The most distinctive residue of this site is a glycine in the middle of a helix, a spot with no side chain among much larger neighbours. It belongs to the target, UPF0342 protein FD15_GL001692 from Lactobacillaceae.

Target sequence, possibly one domain of the protein: MINIYDYANQLEQNLRQTEEYQELKKAYADVKADENSYKEFKKFQEAQMEFQNKQAKGELTDSDVDKIKSLGEKIEKKKVIMTLMEKERKLAQVMDEINKIMFKPVNELYQD

Starting minibinder, 68 residues: SEIQRTIAAARNIVKNAEKATFFATFKTVFALMDLLKYGNPTKEERQEMLKLVADQLQILQDFYKRLQ

Co-folded model of the target and the binder:
């Protein structure tokens, strides 16, 4: 009898050892350590809560959309955020490759 | 259409929020906002897009909590 969950747990442990995972972990830490980026995240969070409240009440305006977009653009330009986004993209590619491997037997059942 | 493709992408992020990346969520919010401003959505599309923006922002807030 094969216990596939033991292999899945082993894969999870090996994933933690990959360069892609370690670099993403560091990128998250770098964002937390960058005071300016953290302050901009807090401003974005405040605007986000206001946006959600207005959306629930049907009170959103074009100005509310512009405010969120402006704050998001400031965050996107931060180097630590650009690095975080790059590292997330790289790990997502690894996860996509793993997913393709896992679905091979299922996809083969649908082939003519 | 571009509006319908962006709505579909945003719905997928909400449906799979636990797998959502910061990058994909952040870019989808900007795409929705650009289309809200310049894409001339219908009233129905505009309402759904505004709700999807709010849902995406909640997913981003959850990423913030993981940073703390």
């Amino acid at each position: 009898m094969i216990n596939i969950y033991d292999y899945a747990n082993q894969l999870e442990q090996n994933l933690r050892q990959t360069e892609e995972y370690q670099e993403l972990k560091k990128a998250y830490a770098d964002v937390k350590a960058d005071e300016n980026s953290y302050k901009e995240f807090k401003k974005f969070q405040e605007a986000q809560m206001e946006f959600q409240n207005k959306q629930a009440k049907g009170e959103l305006t074009d100005s509310d959309v512009d405010k969120i977009k402006s704050l998001g653009e400031k965050i996107e330009k931060k180097k630590v955020i650009m690095t975080l986004m790059e590292k997330e993209r790289k790990l997502a590619q690894v996860m996509d490759e793993i997913n393709k491997i896992m679905f091979k037997p299922v996809n083969e059942l649908y082939q003519d | 259409s571009e509006i319908q493709r962006t709505i579909a992408a945003a719905r997928n992020i909400v449906k799979n929020a636990e797998k959502a990346t910061f990058f994909a969520t952040f870019k989808t919010v900007f795409a929705l906002m650009d289309l809200l401003k310049y894409g001339n959505p219908t009233k129905e599309e505009r309402q759904e897009m505004l709700k999807l923006v709010a849902d995406q922002l909640q997913i981003l807030q959850d990423f913030y909590k993981r940073l703390q």

Nothing here has been measured, and both structures and outcomes are computed predictions. Each candidate makes one swap in the parent, meaning the best binder so far.

### Candidate 1: Leu67Ala

Leu67 sits on binder helix 3, with unknown contacts because the starting design cannot be placed reliably on the target. With Leu67Ala included, the binder is predicted to track the parent closely. Its placement is still uncertain, so this says little about the position, and leucine stays.

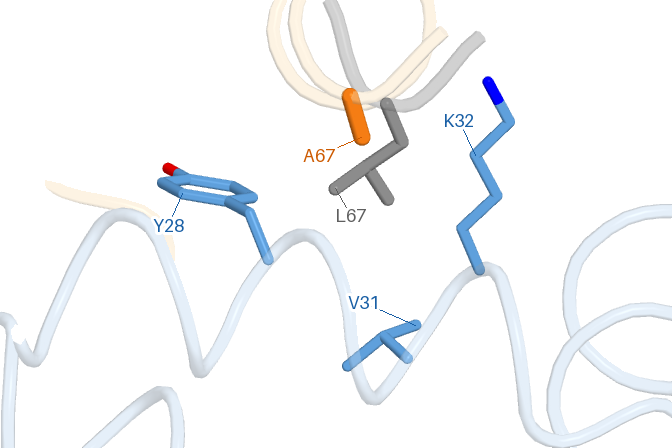
Leu67Ala, with the old side chain gray, the new one orange, and target Tyr28, Val31 and Lys32 blue. Dashes in these pictures mark polar contacts in a single prediction; the text counts only contacts that most of the models share.

### Candidate 2: Ala24Asp

Ala24, early in binder helix 2, likewise has no assignable contacts. Following Ala24Asp, the complex shows improved predicted binding. The binder now docks convincingly, and Asp24 forms a salt bridge with target Arg89, which may help fix its orientation. This becomes the parent.

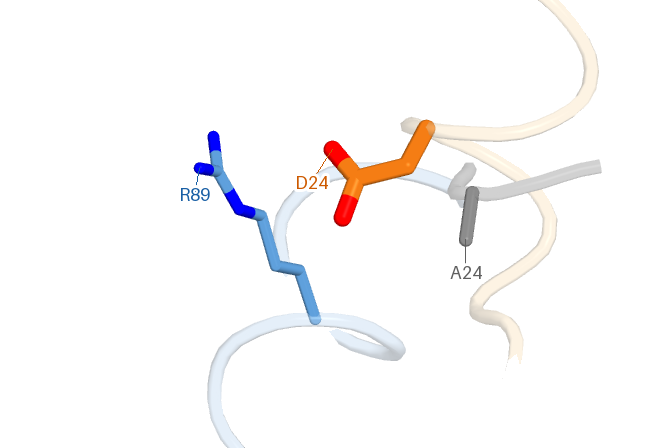
Ala24Asp with target Arg89.

### Candidate 3: Leu67Glu

Consider Leu67Glu, now that the leucine rests against target Tyr28, Val31 and Phe41. Relative to the parent, predicted affinity is lowered. The defined binding mode disappears, probably because a carboxylate is costly to bury in that hydrophobic patch. Leucine is kept.

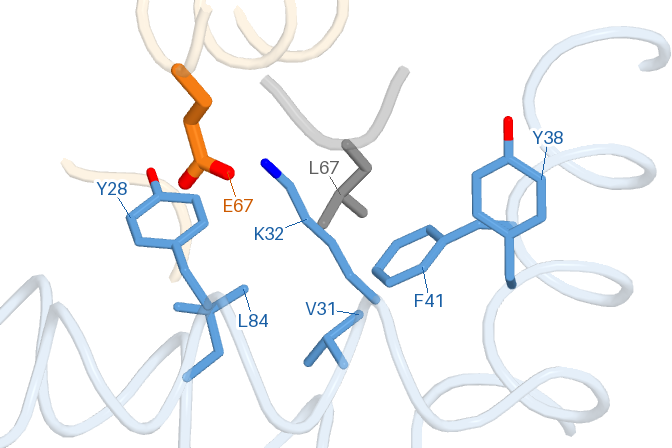
Leu67Glu laid onto the parent's pose, with target Tyr28, Val31, Tyr38, Phe41 and Leu84.

### Candidate 4: Gln68Met

Gln68, the binder's C-terminal residue, hydrogen bonds to target Gln45. The binder with Gln68Met should bind about as avidly as the parent. Methionine leans on target Tyr38 instead, while packing elsewhere is both gained and lost. It looks like an even trade and is not carried forward.

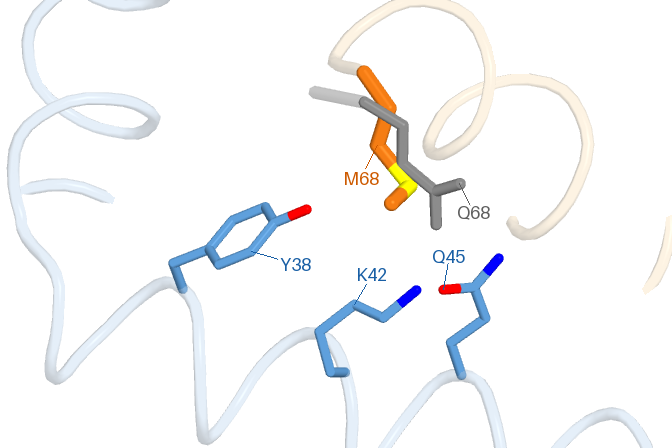
Gln68Met with target Tyr38, Lys42 and Gln45.

### Candidate 5: Tyr38Arg

The binder's own Tyr38, on helix 2, only grazes target Lys69. The Tyr38Arg variant is predicted to bind about as strongly as the parent. Arginine finds no lasting partner, suggesting a peripheral position, and the parent stands.

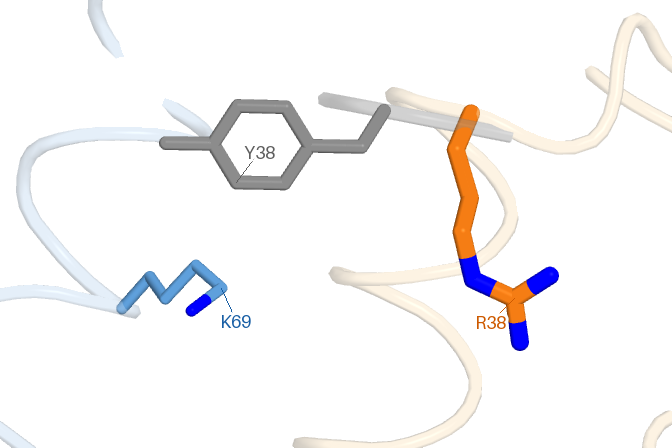
Tyr38Arg with target Lys69.

### Candidate 6: Leu60Lys

Leu60, on binder helix 3, makes marginal contact with target Phe44. As a result of Leu60Lys, computed affinity decreases. The binder no longer settles into a clear position. A sheltered leucine can matter despite little direct contact, and a charge here may disturb the interface or the binder's own core. The swap is dropped.

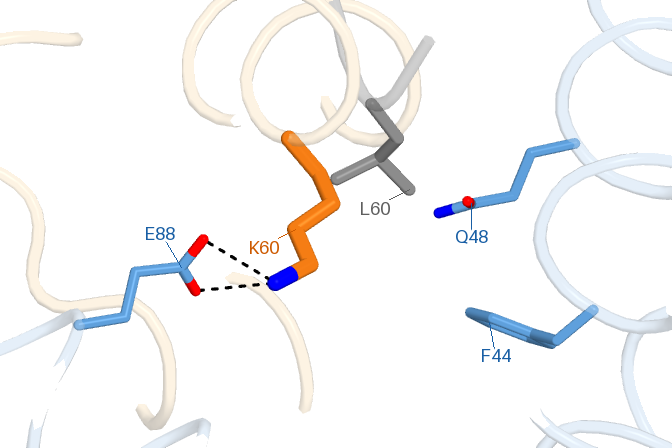
Leu60Lys with target Phe44, Gln48 and Glu88.

### Candidate 7: Phe30Met

Phe30, on binder helix 2, covers the target's mid-helix glycine, Gly72, and neighbouring Glu73. As long as Phe30Met is included, the binder is expected to outbind the parent by a wide margin. Methionine keeps both contacts and adds target Lys69, while binder Lys51 and Ala54 pick up target Gln55 and Gln52. A flexible chain likely fits this shallow spot better than a rigid ring, letting helix 3 settle too. This is the new parent.

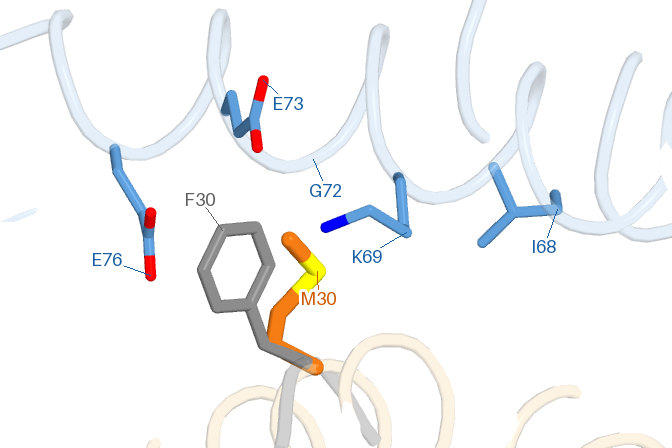
Phe30Met with target Ile68, Lys69, Gly72, Glu73 and Glu76.

### Candidate 8: Met30Ile

Binder Met30 spans target Lys69, Gly72 and Glu73. Following Met30Ile, the modelled complex shows severely impaired binding. Only the glycine contact survives at this position, so the shorter, beta-branched chain apparently lacks the reach. Methionine stays.

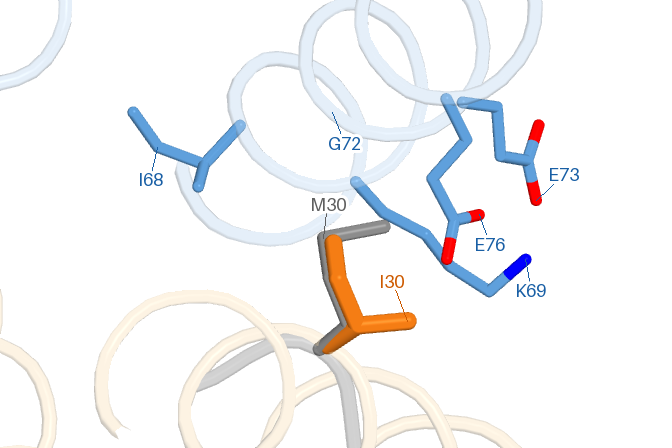
Met30Ile with target Ile68, Lys69, Gly72, Glu73 and Glu76.

### Candidate 9: Phe23Leu

Consider Phe23Leu, near the start of binder helix 2, where phenylalanine lies against target Met85 and Arg89 and makes a backbone hydrogen bond to Glu88. Predicted affinity is raised over the parent's. Leucine touches target Met85 and Glu86, and binder Thr21 and Asp24 engage target Arg89 again, although binder Lys27 loses its salt bridge to target Glu76. Removing the ring may free the arginine for those partners. The swap is carried forward.

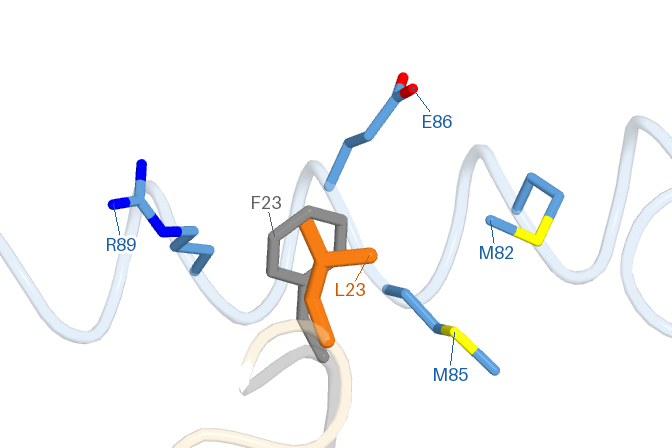
Phe23Leu with target Met82, Met85, Glu86 and Arg89.

### Candidate 10: Phe22Met

Next door, binder Phe22 contacts target Phe41 and Met85, with a backbone hydrogen bond to Glu88. With Phe22Met, the binder is expected to hold the target about as avidly as the parent does. Methionine trades packing on Phe41 for Glu88 and keeps the rest, which may be why little changes. Phenylalanine remains.

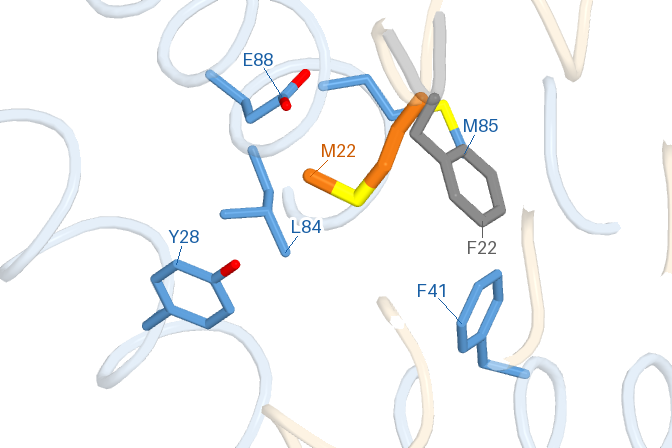
Phe22Met with target Tyr28, Phe41, Leu84, Met85 and Glu88.

### Candidate 11: Met30Ile alongside Leu23

This swap returns in the Leu23 parent, where Met30 still spans target Lys69, Gly72 and Glu73. The Met30Ile variant is predicted to bind less strongly. Isoleucine again reaches only the glycine, supporting the argument from length and shape, and is set aside.

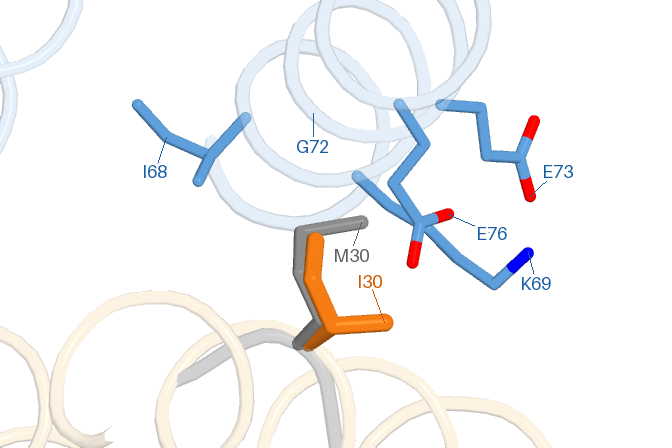
Met30Ile with target Lys69, Gly72, Glu73 and their neighbours.

### Candidate 12: Phe26Met

Phe26, on binder helix 2, nestles among target Phe44, Gly72, Ile75, Glu76 and Met85. As a result of Phe26Met, predicted affinity decreases sharply. Methionine loses Glu76 and Met85, and binder Leu23 slips off target Glu86. This pocket between helices seems to need the breadth of a ring, so phenylalanine stays.

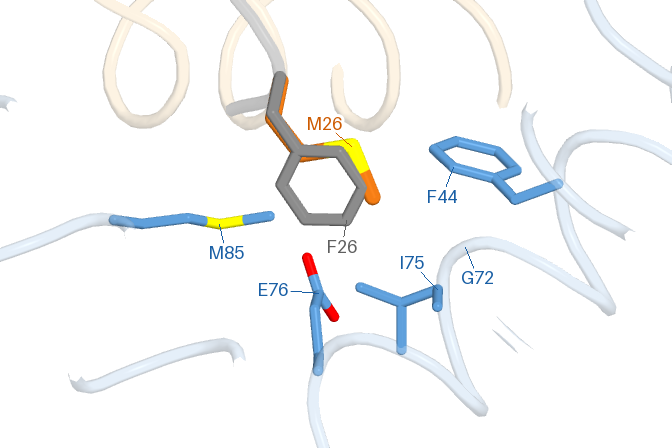
Phe26Met with target Phe44, Gly72, Ile75, Glu76 and Met85.

### Candidate 13: Lys37Glu

Lys37, late in binder helix 2, forms a salt bridge with target Asp66 and lies along Lys69. As long as Lys37Glu is included, the binder is expected to underperform the parent. Glutamate does pair with target Lys69, but the Asp66 bridge goes, binder Asp34 ends up near target Glu73, and binder Leu36 leaves target Val65. Crowding of negative charges plausibly outweighs the new pair. Lysine is retained.

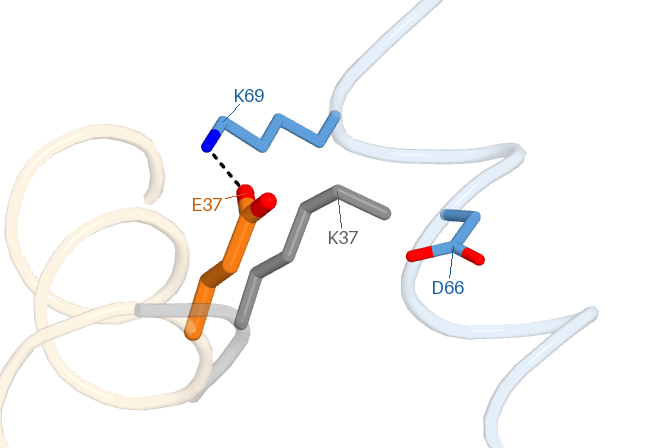
Lys37Glu with target Asp66 and Lys69.

### Candidate 14: Leu23Val

Binder Leu23 rests on target Met85 and Glu86. Following Leu23Val, the complex shows impaired predicted binding. Valine touches Met85 and Arg89, as phenylalanine does, and binder Thr21 loses its hold on that arginine. Leucine stays, its intermediate size apparently the best fit of the three.

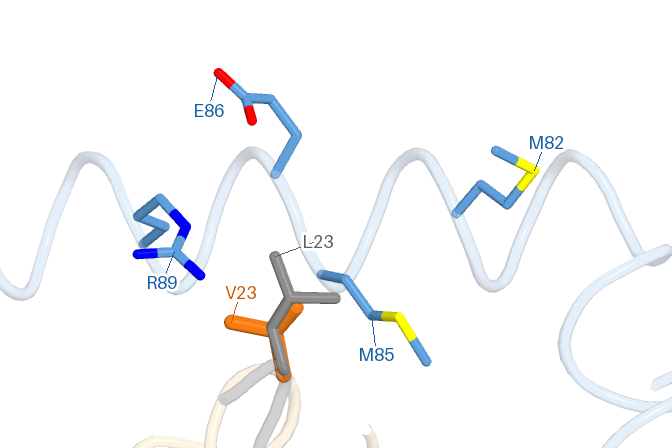
Leu23Val with target Met82, Met85, Glu86 and Arg89.

### Candidate 15: Leu57Phe

Consider Leu57Phe, on binder helix 3, where leucine meets target Gln48, Phe51 and Gln52. Relative to the parent, computed affinity is raised. The ring keeps those partners and extends to target Ile68, probably filling space that leucine leaves open. Binder Phe26 also gains target Met82 and binder Leu50 gains target Phe51, while binder Met30 and Leu60 let go of target Glu73 and Gln48. This becomes the parent.

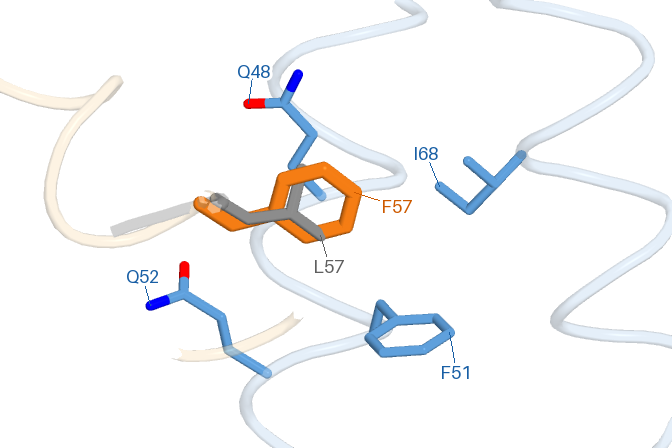
Leu57Phe with target Gln48, Phe51, Gln52 and Ile68.

### Candidate 16: Met33Asp

Met33, on binder helix 2, is tucked against target Phe51, Val65, Ile68 and Lys69. The binder with Met33Asp is predicted to bind far less avidly than the parent. No dependable docking remains, likely because a short, charged side chain cannot fill this mostly greasy pocket and resists shedding its water. The swap is discarded.

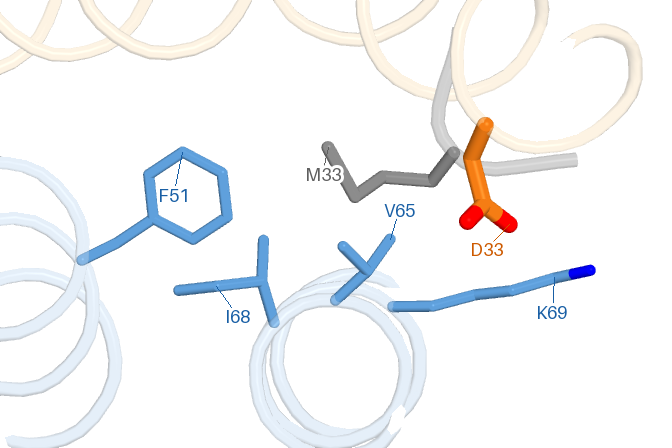
Met33Asp with target Phe51, Val65, Ile68 and Lys69.

### Candidate 17: Phe57His

Binder Phe57 contacts target Gln48, Phe51, Gln52 and Ile68. The Phe57His variant is expected to bind much less strongly. Histidine keeps the glutamines but loses both hydrophobic partners, and binder Gln61 and Tyr64 lose their hydrogen bonds to target Gln48. A smaller, polar ring seems a poor substitute, so phenylalanine is kept.

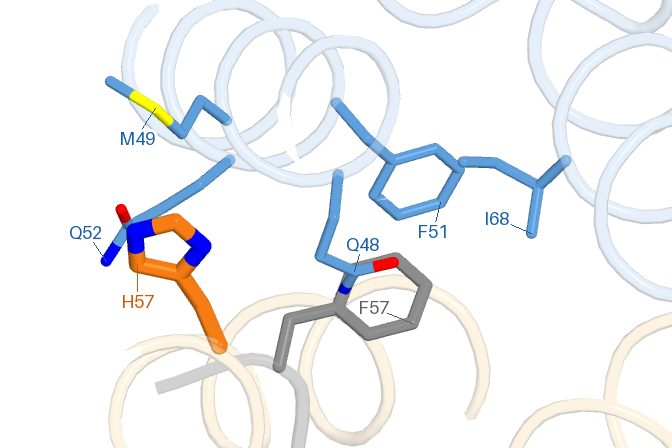
Phe57His with target Gln48, Met49, Phe51, Gln52 and Ile68.

### What this target wants

The best design in the series is candidate 15, which carries Phe23Leu/Ala24Asp/Phe30Met/Leu57Phe. It has a confidently modelled interface and is predicted to bind far better than the start.

Its sequence: SEIQRTIAAARNIVKNAEKATFLDTFKTVMALMDLLKYGNPTKEERQEMLKLVADQFQILQDFYKRLQ

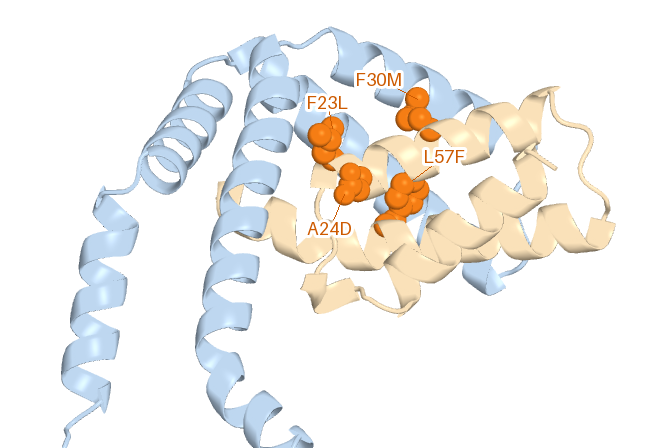
The whole final complex, with the target pale blue, the binder pale orange, and side chains that differ from the start as orange spheres.

The predictions favor a hydrophobic face on binder helices 2 and 3, with each side chain matched to its spot. Phenylalanine suits position 26, in the pocket by target Phe44 and Ile75, and position 57, against target Phe51 and Ile68. Long, flexible methionine suits position 30, over target Gly72, and also fills the pocket at position 33. Leucine is preferred at 23, while 22 accepts phenylalanine or methionine.

Around that face, they favor complementary charges, with binder Asp24 opposite target Arg89 and binder Lys37 opposite target Asp66. Binder positions 38 and 68 look tolerant, on the evidence of one swap each. The predictions argue against charge at binder positions 33, 60 and 67, charge reversal at 37, beta-branched side chains or phenylalanine at 23 and 30, methionine at 26, and histidine at 57.